# Nanobody substitutions against a methyltransferase DNA-binding domain

The target is the methylated-DNA-[protein]-cysteine S-methyltransferase DNA binding domain-containing protein from Corynebacterium.

Target sequence: MSESPLVKRVLAVVAVIPPGNVTSYGEVAKVAGCGARNVGTVLKRHGAGTAWWRVVRADGTSHDPVRAADYWDREAIAHAGGRVKMHEHGIDTRELQELME

Starting nanobody binder, numbered sequentially along the chain: DVQLVESGGGLVQPGGSLRLSCAASGFTISTVWVGWFRQAPGKEREFIGGIINDKGKTYYAVSVKGRFTISRDNSKNTLYLQMNSLRPEDTAVYYCAAELYGLEEVPPPVFYWGQGTLVTVSS

In silico complex, binder last:
């Protein structure tokens, strides 16, 4: 199965997010060289076998908060009201770039 | 029967050092993500760091970077946490963790915890 270069780049960035941590669609997009909506589309179509719950909106919310909460609990990712505590668990573009090296 | 068993916790003075071990069984640690978390009294469990890939790339939480070092010995199937320059706020139960893919059909990764080992940093 061939995947587009964009899909491969996005999934590679998601793959380096360490358990217990999250990042936003925008931070992934900066590393992958695309827009945040591109990241969302890639994860919707290709993300099922990945740690998609580690990618959240900038405010800490998930597109699938019920399923995400189960995964967040397993990894000790603190959350309340469907919203990850981003200052505790968020990683930024610089950290993602270091993980990619 | 996946198992993670931590050891090496104890009482240590501020500024001291301690090395924790995590003996893994039921899987090969070099093929999966492995790492450390901790939970201080009255606080939520906190990520410390881990070994991200088979090349041994490490990543650390800001609170411990420069003071803690994660390593593994693949021949002993054991993960280590070297803690230096310990502070009272490092007092916590320390947990080893691993993220494995199941052997069934296409399941999400399965996350395993050890039982924990207590580290107390007190003068």
């Amino acid at each position: 199965m061939s995947e587009s270069p964009l899909v491969k780049r996005v999934l590679a960035v998601v793959a380096v997010i360490p358990p217990g941590n999250v990042t936003s669609y925008g931070e992934v997009a900066k590393v992958a060289g695309c827009g945040a909506r591109n990241v969302g589309t890639v994860l919707k179509r290709h993300g099922a076998g990945t740690a998609w719950w580690r990618v959240v909106r900038a405010d800490g919310t998930s597109h699938d908060p019920v399923r995400a909460a189960d995964y967040w609990d397993r990894e000790a990712i603190a959350h309340a009201g469907g919203r990850v505590k981003m200052h505790e668990h968020g990683i930024d573009t610089r950290e993602l770039q270091e993980l990619m090296e | 029967d996946v198992q993670l068993v931590e050891s090496g916790g104890g009482l240590v003075q501020p500024g001291g050092s301690l090395r924790l071990s995590c003996a893994a069984s039921g899987f090969t640690i070099s093929t999966v993500w492995v790492g450390w978390f901790r939970q201080a009294p009255g606080k939520e469990r906190e990520f410390i760091g881990g070994i991200i890939n088979d090349k041994g790339k490490t990543y650390y939480a800001v609170s411990v970077k420069g003071r803690f070092t994660i390593s593994r010995d693949n021949s002993k199937n054991t993960l280590y946490l070297q803690m230096n320059s310990l502070r009272p706020e490092d007092t916590a139960v320390y947990y080893c963790a691993a993220e494995l893919y199941g052997l069934e059909e296409v399941p999400p990764p399965v996350f395993y915890w050890g039982q924990g080992t207590l580290v107390t940093v007190s003068s």

All structures here are computer models, and all effects on binding are predicted from them rather than measured.

## Trial 1: Glu99 to Gly

Glu99, in the binder's CDR3 loop, rests against target Pro19 and forms a salt bridge with target Arg54, close to the like-charged Glu75. How should a Gly99 variant rank against the parent (the best design so far, here the starting one)?

Result: Far below it in predicted binding. The variant cannot be placed reliably on the target. Glycine has no side chain, so losing the charge pair and the packing is a likely cause.

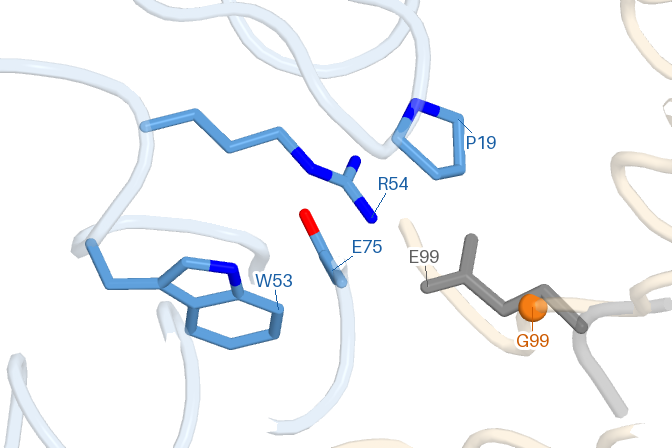
Binder Glu99 to Gly, with the old side chain gray, the new residue orange, and target Pro19, Trp53, Arg54 and Glu75 blue. Dashes in these pictures mark polar contacts in a single prediction; the text follows the consensus of the predictions, so the two can differ.

## Trial 2: Glu99 to Tyr

The same binder glutamate, partner to target Pro19 and Arg54, becomes a large aromatic residue. Would you keep this variant or drop it?

Result: Drop it; predicted binding suffers badly. No convincing bound arrangement emerges. Tyrosine offers plenty of surface but no negative charge, which suggests that bulk cannot replace the salt bridge.

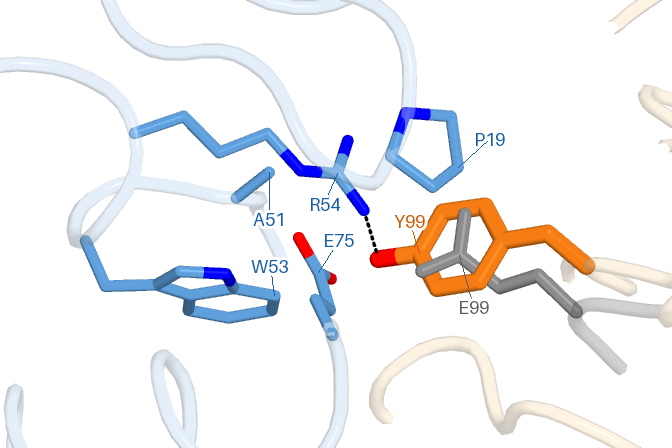
Binder Glu99 to Tyr, with target Pro19, Ala51, Trp53, Arg54 and Glu75.

## Trial 3: Lys57 to Ile

Lys57, in the binder's CDR2, hydrogen-bonds to the backbone of target Glu98. Does binding go down with isoleucine here?

Result: Yes, predicted binding falls steeply. The variant's placement is uncertain. Isoleucine's branched hydrocarbon side chain cannot donate a hydrogen bond, and may suit this end of a target helix poorly.

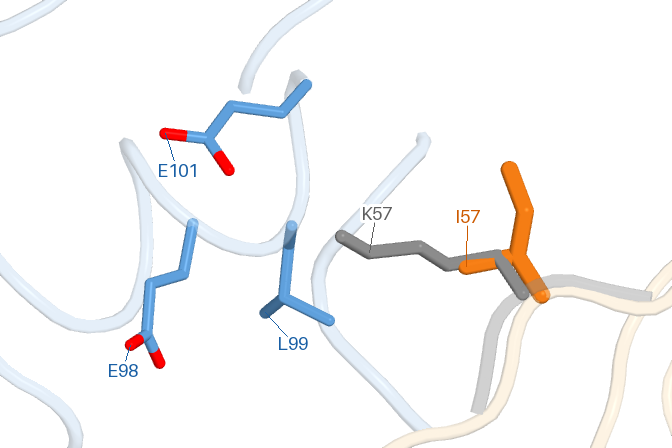
Binder Lys57 to Ile, overlaid on the parent's pose, with target Glu98, Leu99 and Glu101.

## Trial 4: Tyr59 to Arg

Tyr59, in the binder's CDR2, lies against target Pro18, Ile91, Glu95 and Leu99, and hydrogen-bonds to that glutamate. Does arginine compromise binding relative to the parent?

Result: Yes, it is predicted to. The model gives no dependable contacts. Although arginine could in principle pair with target Glu95, the rest of the patch is hydrophobic and probably accommodates a charge poorly.

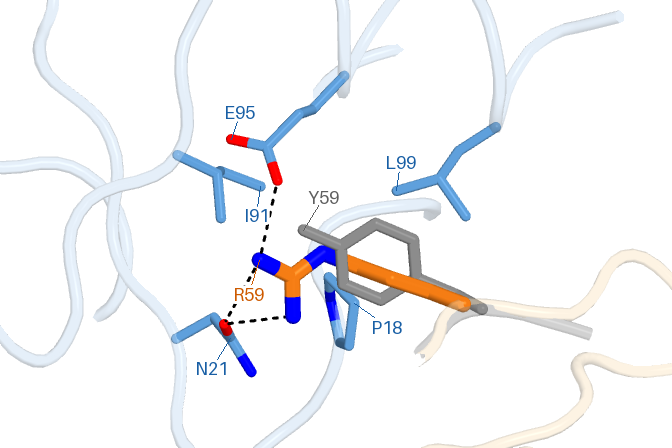
Binder Tyr59 to Arg, with target Pro18, Asn21, Ile91, Glu95 and Leu99.

## Trial 5: Lys57 to Arg

Arginine preserves the positive charge of binder Lys57, which bonds to the backbone of target Glu98. If this variant were made, would it lose grip on the target?

Result: Yes, its grip is expected to loosen. With no trustworthy structure, the cause is unclear. Charge alone seems insufficient, and lysine's slender, flexible chain may fit better than either arginine or isoleucine.

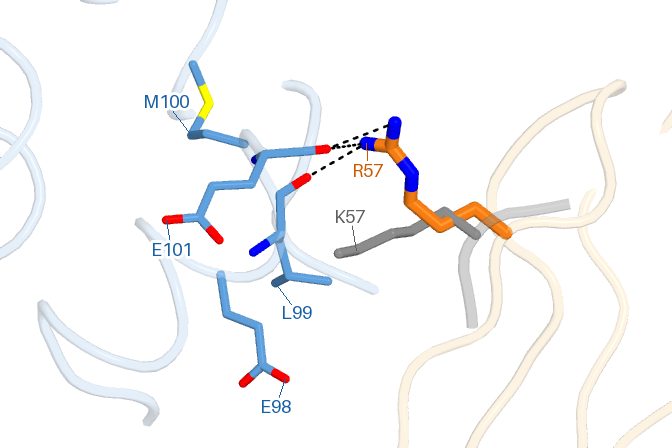
Binder Lys57 to Arg, with target Glu98, Leu99, Met100 and Glu101.

## Trial 6: Val106 to Gly

Val106, in the binder's CDR3, makes no consistent contact with the target. In which direction does glycine push binding?

Result: Upward in the prediction, so Gly106 joins the parent. It brushes target Ala48 and Gly49, while binder Tyr59 loses its hydrogen bond to target Glu95. Such light contact hardly explains the gain; glycine's backbone freedom may help CDR3 settle beside the target loop.

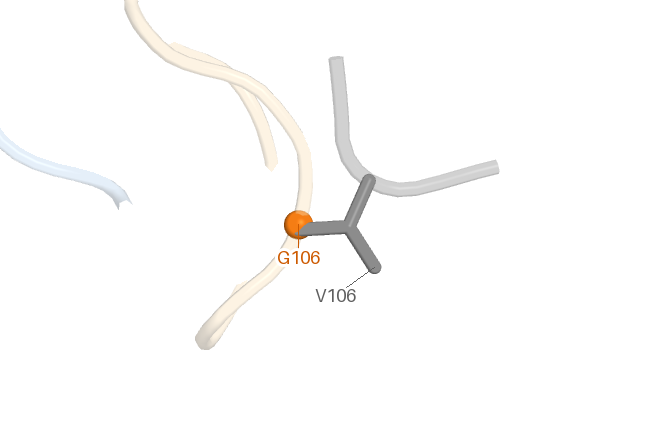
Binder Val106 to Gly, with no target residue near enough to be drawn.

## Trial 7: Pro108 to Leu

Pro108, in the binder's CDR3, sits against target Trp53 and Tyr71. How should a Leu108 variant rank against the new parent?

Result: Below it in predicted binding. Leucine keeps target Tyr71 but trades Trp53 for Gly49, which binder Pro107 now also presses against. Proline rings pack well on aromatic faces, so the lost tryptophan contact plausibly outweighs the additions.

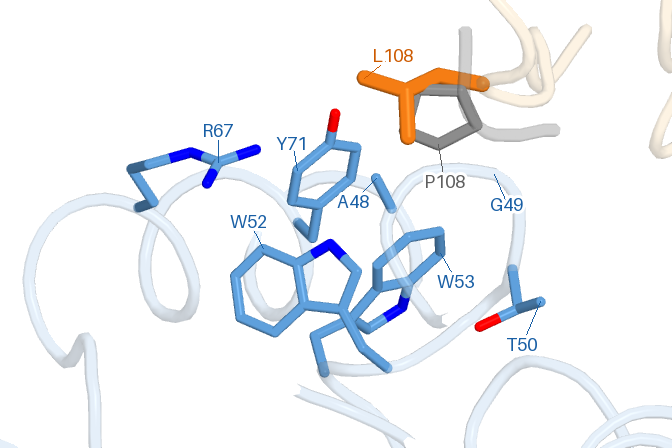
Binder Pro108 to Leu, with target residues including Gly49, Trp53 and Tyr71.

## Trial 8: Pro107 to Glu

The neighboring binder proline, Pro107, only grazes target Gly49. Would you keep a glutamate here or drop it?

Result: Keep it; predicted binding improves greatly, and Glu107 enters the parent beside Gly106. The glutamate merely skims target Ala48 and Gly49, so direct contacts do not account for the gain. Removing proline's backbone constraint may let the loop sit more comfortably.

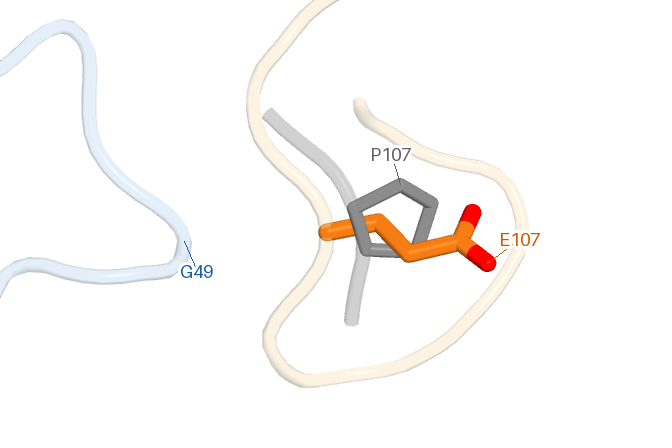
Binder Pro107 to Glu, with target Gly49.

## Trial 9: Phe111 to Leu

Phe111, in the binder's CDR3, leans on target Pro19 and Glu75. Does binding go down with the smaller leucine?

Result: No, predicted binding goes up, and Leu111 is carried forward. It keeps both partners while other contacts shift: binder Ile52, Tyr59 and Pro109 pick up target Val16, Ile91 and Ala51, respectively. In the binder's framework, Glu44 loses its salt bridge to target Lys85, and Trp113 stops packing against target Glu75 and Ala76. A smaller side chain may let the nanobody reseat in favor of its loops.

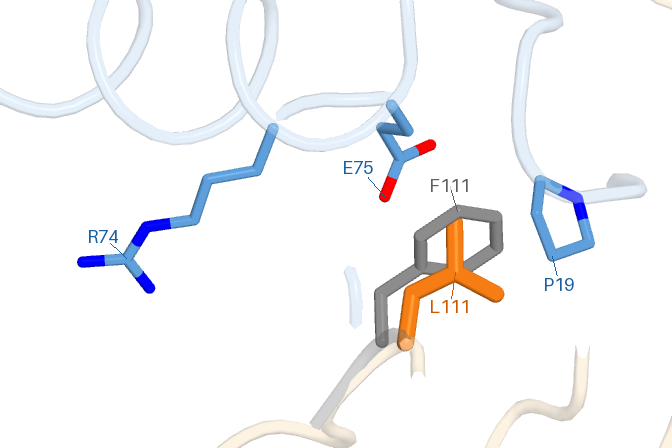
Binder Phe111 to Leu, with target Pro19, Arg74 and Glu75.

## Trial 10: Glu99 to Val

Binder Glu99 still touches target Pro19 and pairs with Arg54, near Glu75. Does valine compromise binding relative to the parent?

Result: Yes, severely, according to the prediction. Valine retains target Pro19 but loses the salt bridge. Binder Ile52 and Tyr59 let go of target Val16 and Ile91, while binder Trp113 regains target Glu75. Together with glycine and tyrosine, this suggests that the charge pair is worth more than any repulsion from Glu75 costs.

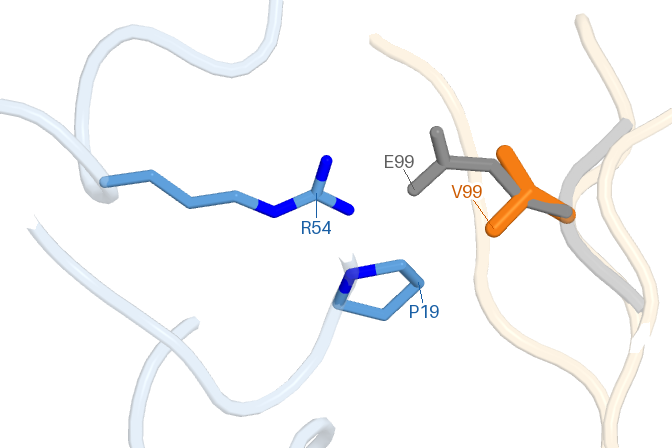
Binder Glu99 to Val, with target Pro19 and Arg54.

## Trial 11: Glu107 to Asp

Binder Glu107 lightly touches target Ala48 and Gly49. If it were shortened to aspartate, would the binder lose grip?

Result: No, the modelled grip stays about the same, and the parent keeps Glu107. Aspartate just reaches target Gly49. Side-chain length probably matters little where contact is so faint.

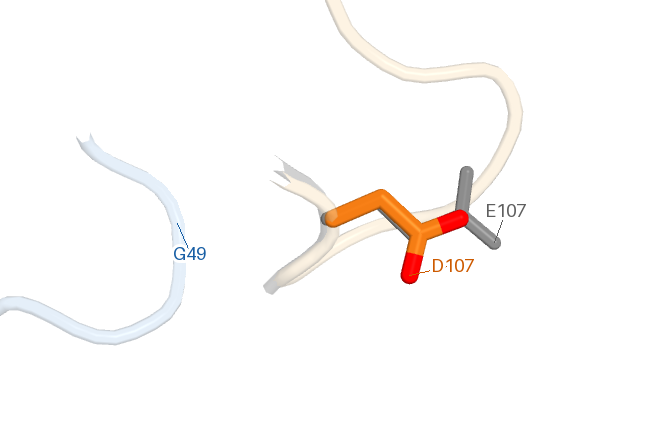
Binder Glu107 to Asp, with target Gly49.

## Trial 12: Tyr59 to Leu

In the current parent, binder Tyr59 covers target Pro18, Ile91 and Glu95, and again hydrogen-bonds to Glu95. In which direction does leucine push binding?

Result: Neither way; predicted binding stays about level, and Tyr59 remains. Leucine meets target Pro18, Glu95 and Leu99 without the hydrogen bond, and binder Phe37 gains target Pro19. Hydrophobic packing appears to be the main job of position 59.

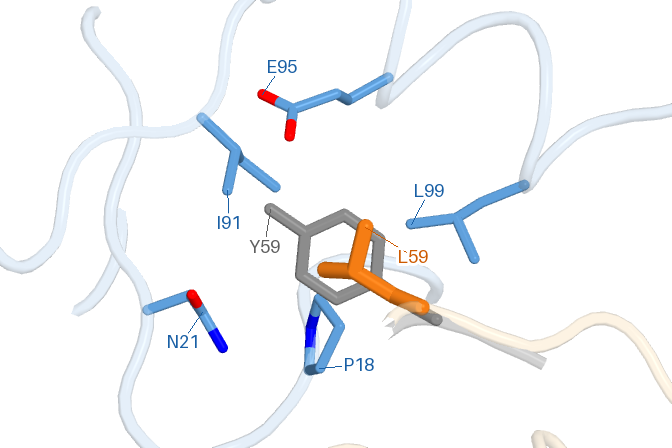
Binder Tyr59 to Leu, with target Pro18, Asn21, Ile91, Glu95 and Leu99.

## Trial 13: Tyr59 to Phe

Phenylalanine keeps the ring of binder Tyr59 but lacks the hydroxyl that bonds to target Glu95. How should this variant rank against the parent?

Result: About level in predicted binding, so the parent stands. The ring contacts target Pro18, Ile91, Glu95 and Leu99. Binder Phe37 gains target Pro19, and binder Phe47 loses target Asn21. Again the hydrogen bond looks dispensable, provided a nonpolar surface covers the patch.

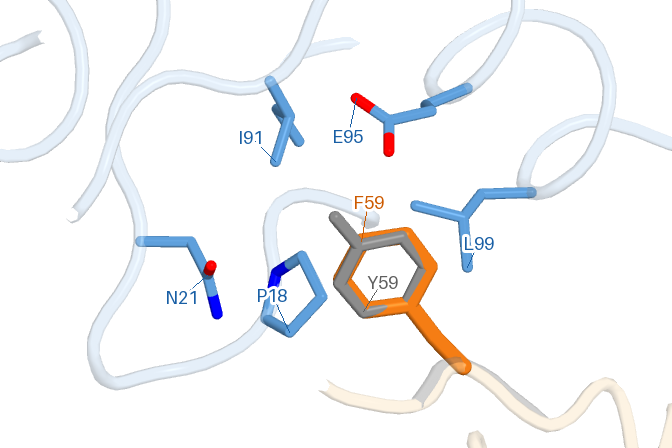
Binder Tyr59 to Phe, with target Pro18, Asn21, Ile91, Glu95 and Leu99.

## Trial 14: Pro109 to Gly

Pro109, in the binder's CDR3, nestles against target Thr50, Ala51 and Trp53. Would you keep a glycine here or drop it?

Result: Drop it; predicted binding suffers. Glycine scarcely reaches target Trp53. Binder Pro108 and Trp113 gain target Gly49 and Glu75, but binder Ile52 and Tyr59 lose target Val16 and Ile91. The proline probably supplies both packing surface and useful stiffness.

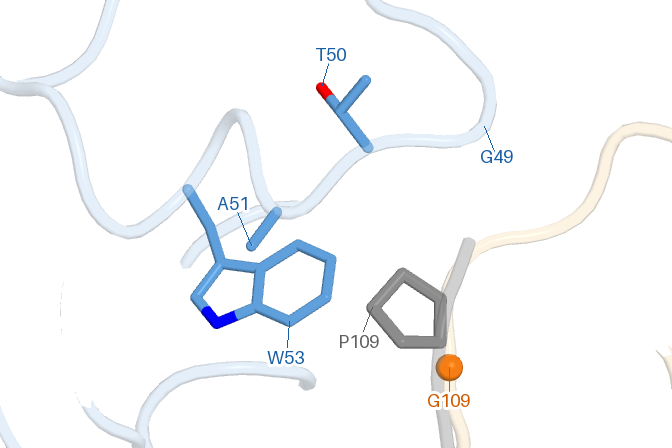
Binder Pro109 to Gly, with target Gly49, Thr50, Ala51 and Trp53.

## Trial 15: Lys55 to Arg

Lys55, in the binder's CDR2, hydrogen-bonds to the backbone of target Met100. Does binding go down after a substitution to arginine?

Result: No, it is predicted to stay roughly level, and Lys55 is retained. Arginine bonds to the backbone of target Leu99 instead, apparently an even exchange.

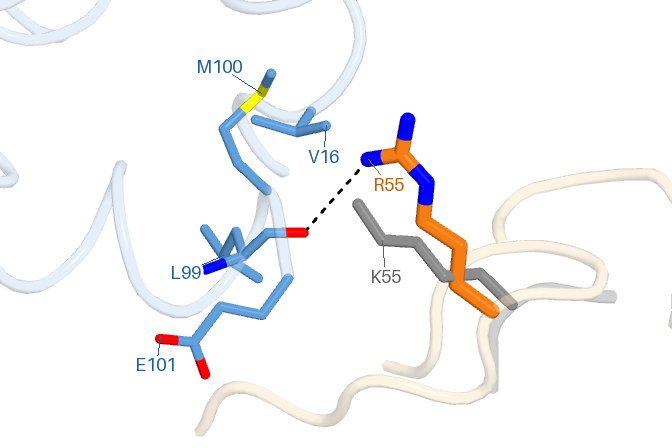
Binder Lys55 to Arg, with target Val16, Leu99, Met100 and Glu101.

## Trial 16: Ile52 to Phe

Ile52, in the binder's CDR2, rests on target Val16. Does phenylalanine compromise binding?

Result: No, its computed binding roughly matches that of the parent, which keeps Ile52. The ring meets the same valine and finds no further partner, which may be why the extra bulk brings nothing.

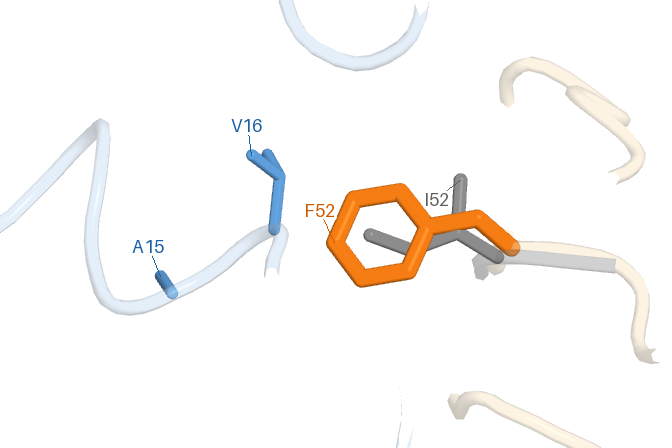
Binder Ile52 to Phe, with target Ala15 and Val16.

## Trial 17: Glu107 to Leu

Leucine removes the charge of binder Glu107, which skims target Ala48 and Gly49. Would this variant lose grip on the target?

Result: No, its expected grip is much the same, and Glu107 stays. Leucine makes the same glancing contacts, and binder Phe37 gains target Pro19. Negative charge is therefore unlikely to explain the earlier gain at position 107.

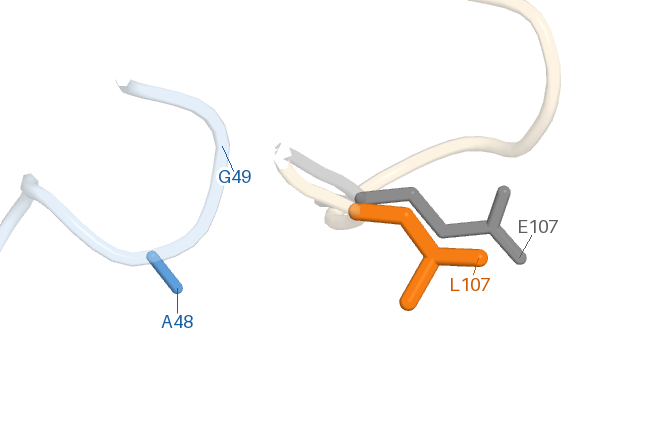
Binder Glu107 to Leu, with target Ala48 and Gly49.

## Trial 18: Glu107 to Thr

Binder Glu107, at the edge of target Ala48 and Gly49, becomes a small, branched, polar residue. In which direction does threonine push binding?

Result: Predicted binding hardly moves, and the parent is unchanged. Threonine brushes the same pair. With glutamate, aspartate, leucine and threonine all comparable, the benefit most likely comes from removing proline.

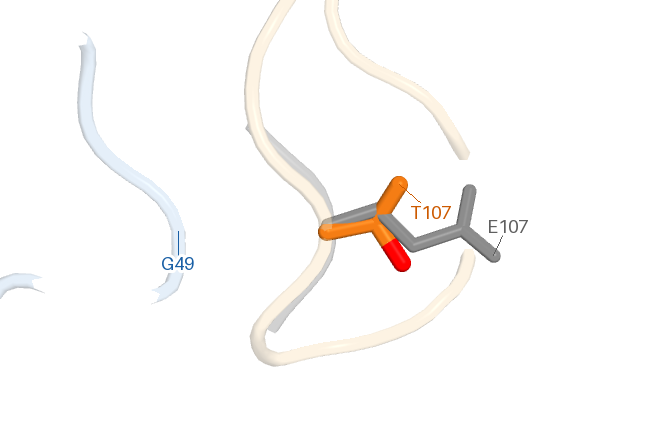
Binder Glu107 to Thr, with target Gly49.

## Trial 19: Leu111 to Trp

Binder Leu111 fits against target Pro19 and Glu75. How should a Trp111 variant rank against the parent?

Result: Far below it in predicted binding, so Leu111 stays. No reliable complex emerges. Leucine outranks both phenylalanine and tryptophan here, which suggests that room is limited.

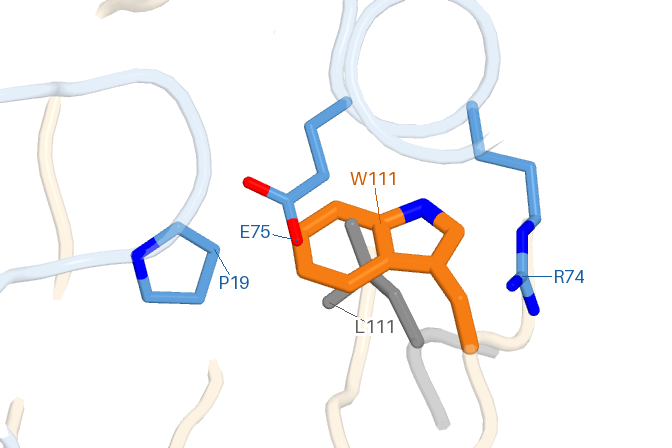
Binder Leu111 to Trp, with target Pro19, Arg74 and Glu75.

## The highest-ranked design

The best design in the series carries Val106 to Gly, Pro107 to Glu and Phe111 to Leu, all in CDR3. Its predicted binding is far better than the starting design's, and its interface is modelled with confidence. In that model, binder Gly106 and target Gly49 share a backbone-to-backbone hydrogen bond.

Final sequence: DVQLVESGGGLVQPGGSLRLSCAASGFTISTVWVGWFRQAPGKEREFIGGIINDKGKTYYAVSVKGRFTISRDNSKNTLYLQMNSLRPEDTAVYYCAAELYGLEEGEPPVLYWGQGTLVTVSS

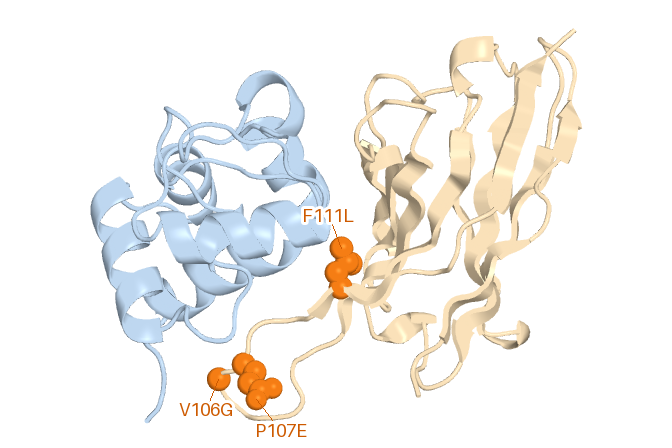
The whole final complex, with the target pale blue, the binder pale orange, and side chains that differ from the start as orange spheres.

## What this target wants from a binder

The predictions favor a binder that surrounds the target loop from Pro18 to Asn21 with hydrophobic side chains and offers an acid to target Arg54. Binder Trp33, Phe37 and Phe47 supply part of that cover, though no trial tests them. Binder Glu99 supplies the acid, and every neutral replacement tried carries a large predicted cost.

Elsewhere in the binder's CDR3, the models favor glycine at 106 and a residue other than proline at 107, followed by prolines at 108 and 109 against target Trp53. Proline seems to help where its ring packs and to hinder where it mainly restricts the backbone. Position 111 does best with leucine, a medium-sized hydrophobic residue.

In the binder's CDR2, the predictions favor lysine at 57 and accept tyrosine, phenylalanine or leucine at 59. Isoleucine and phenylalanine serve about equally at 52, as do lysine and arginine at 55. To preserve predicted binding, avoid neutralizing Glu99, replacing Lys57 or either packing proline, and placing arginine at 59 or a bulky aromatic at 111.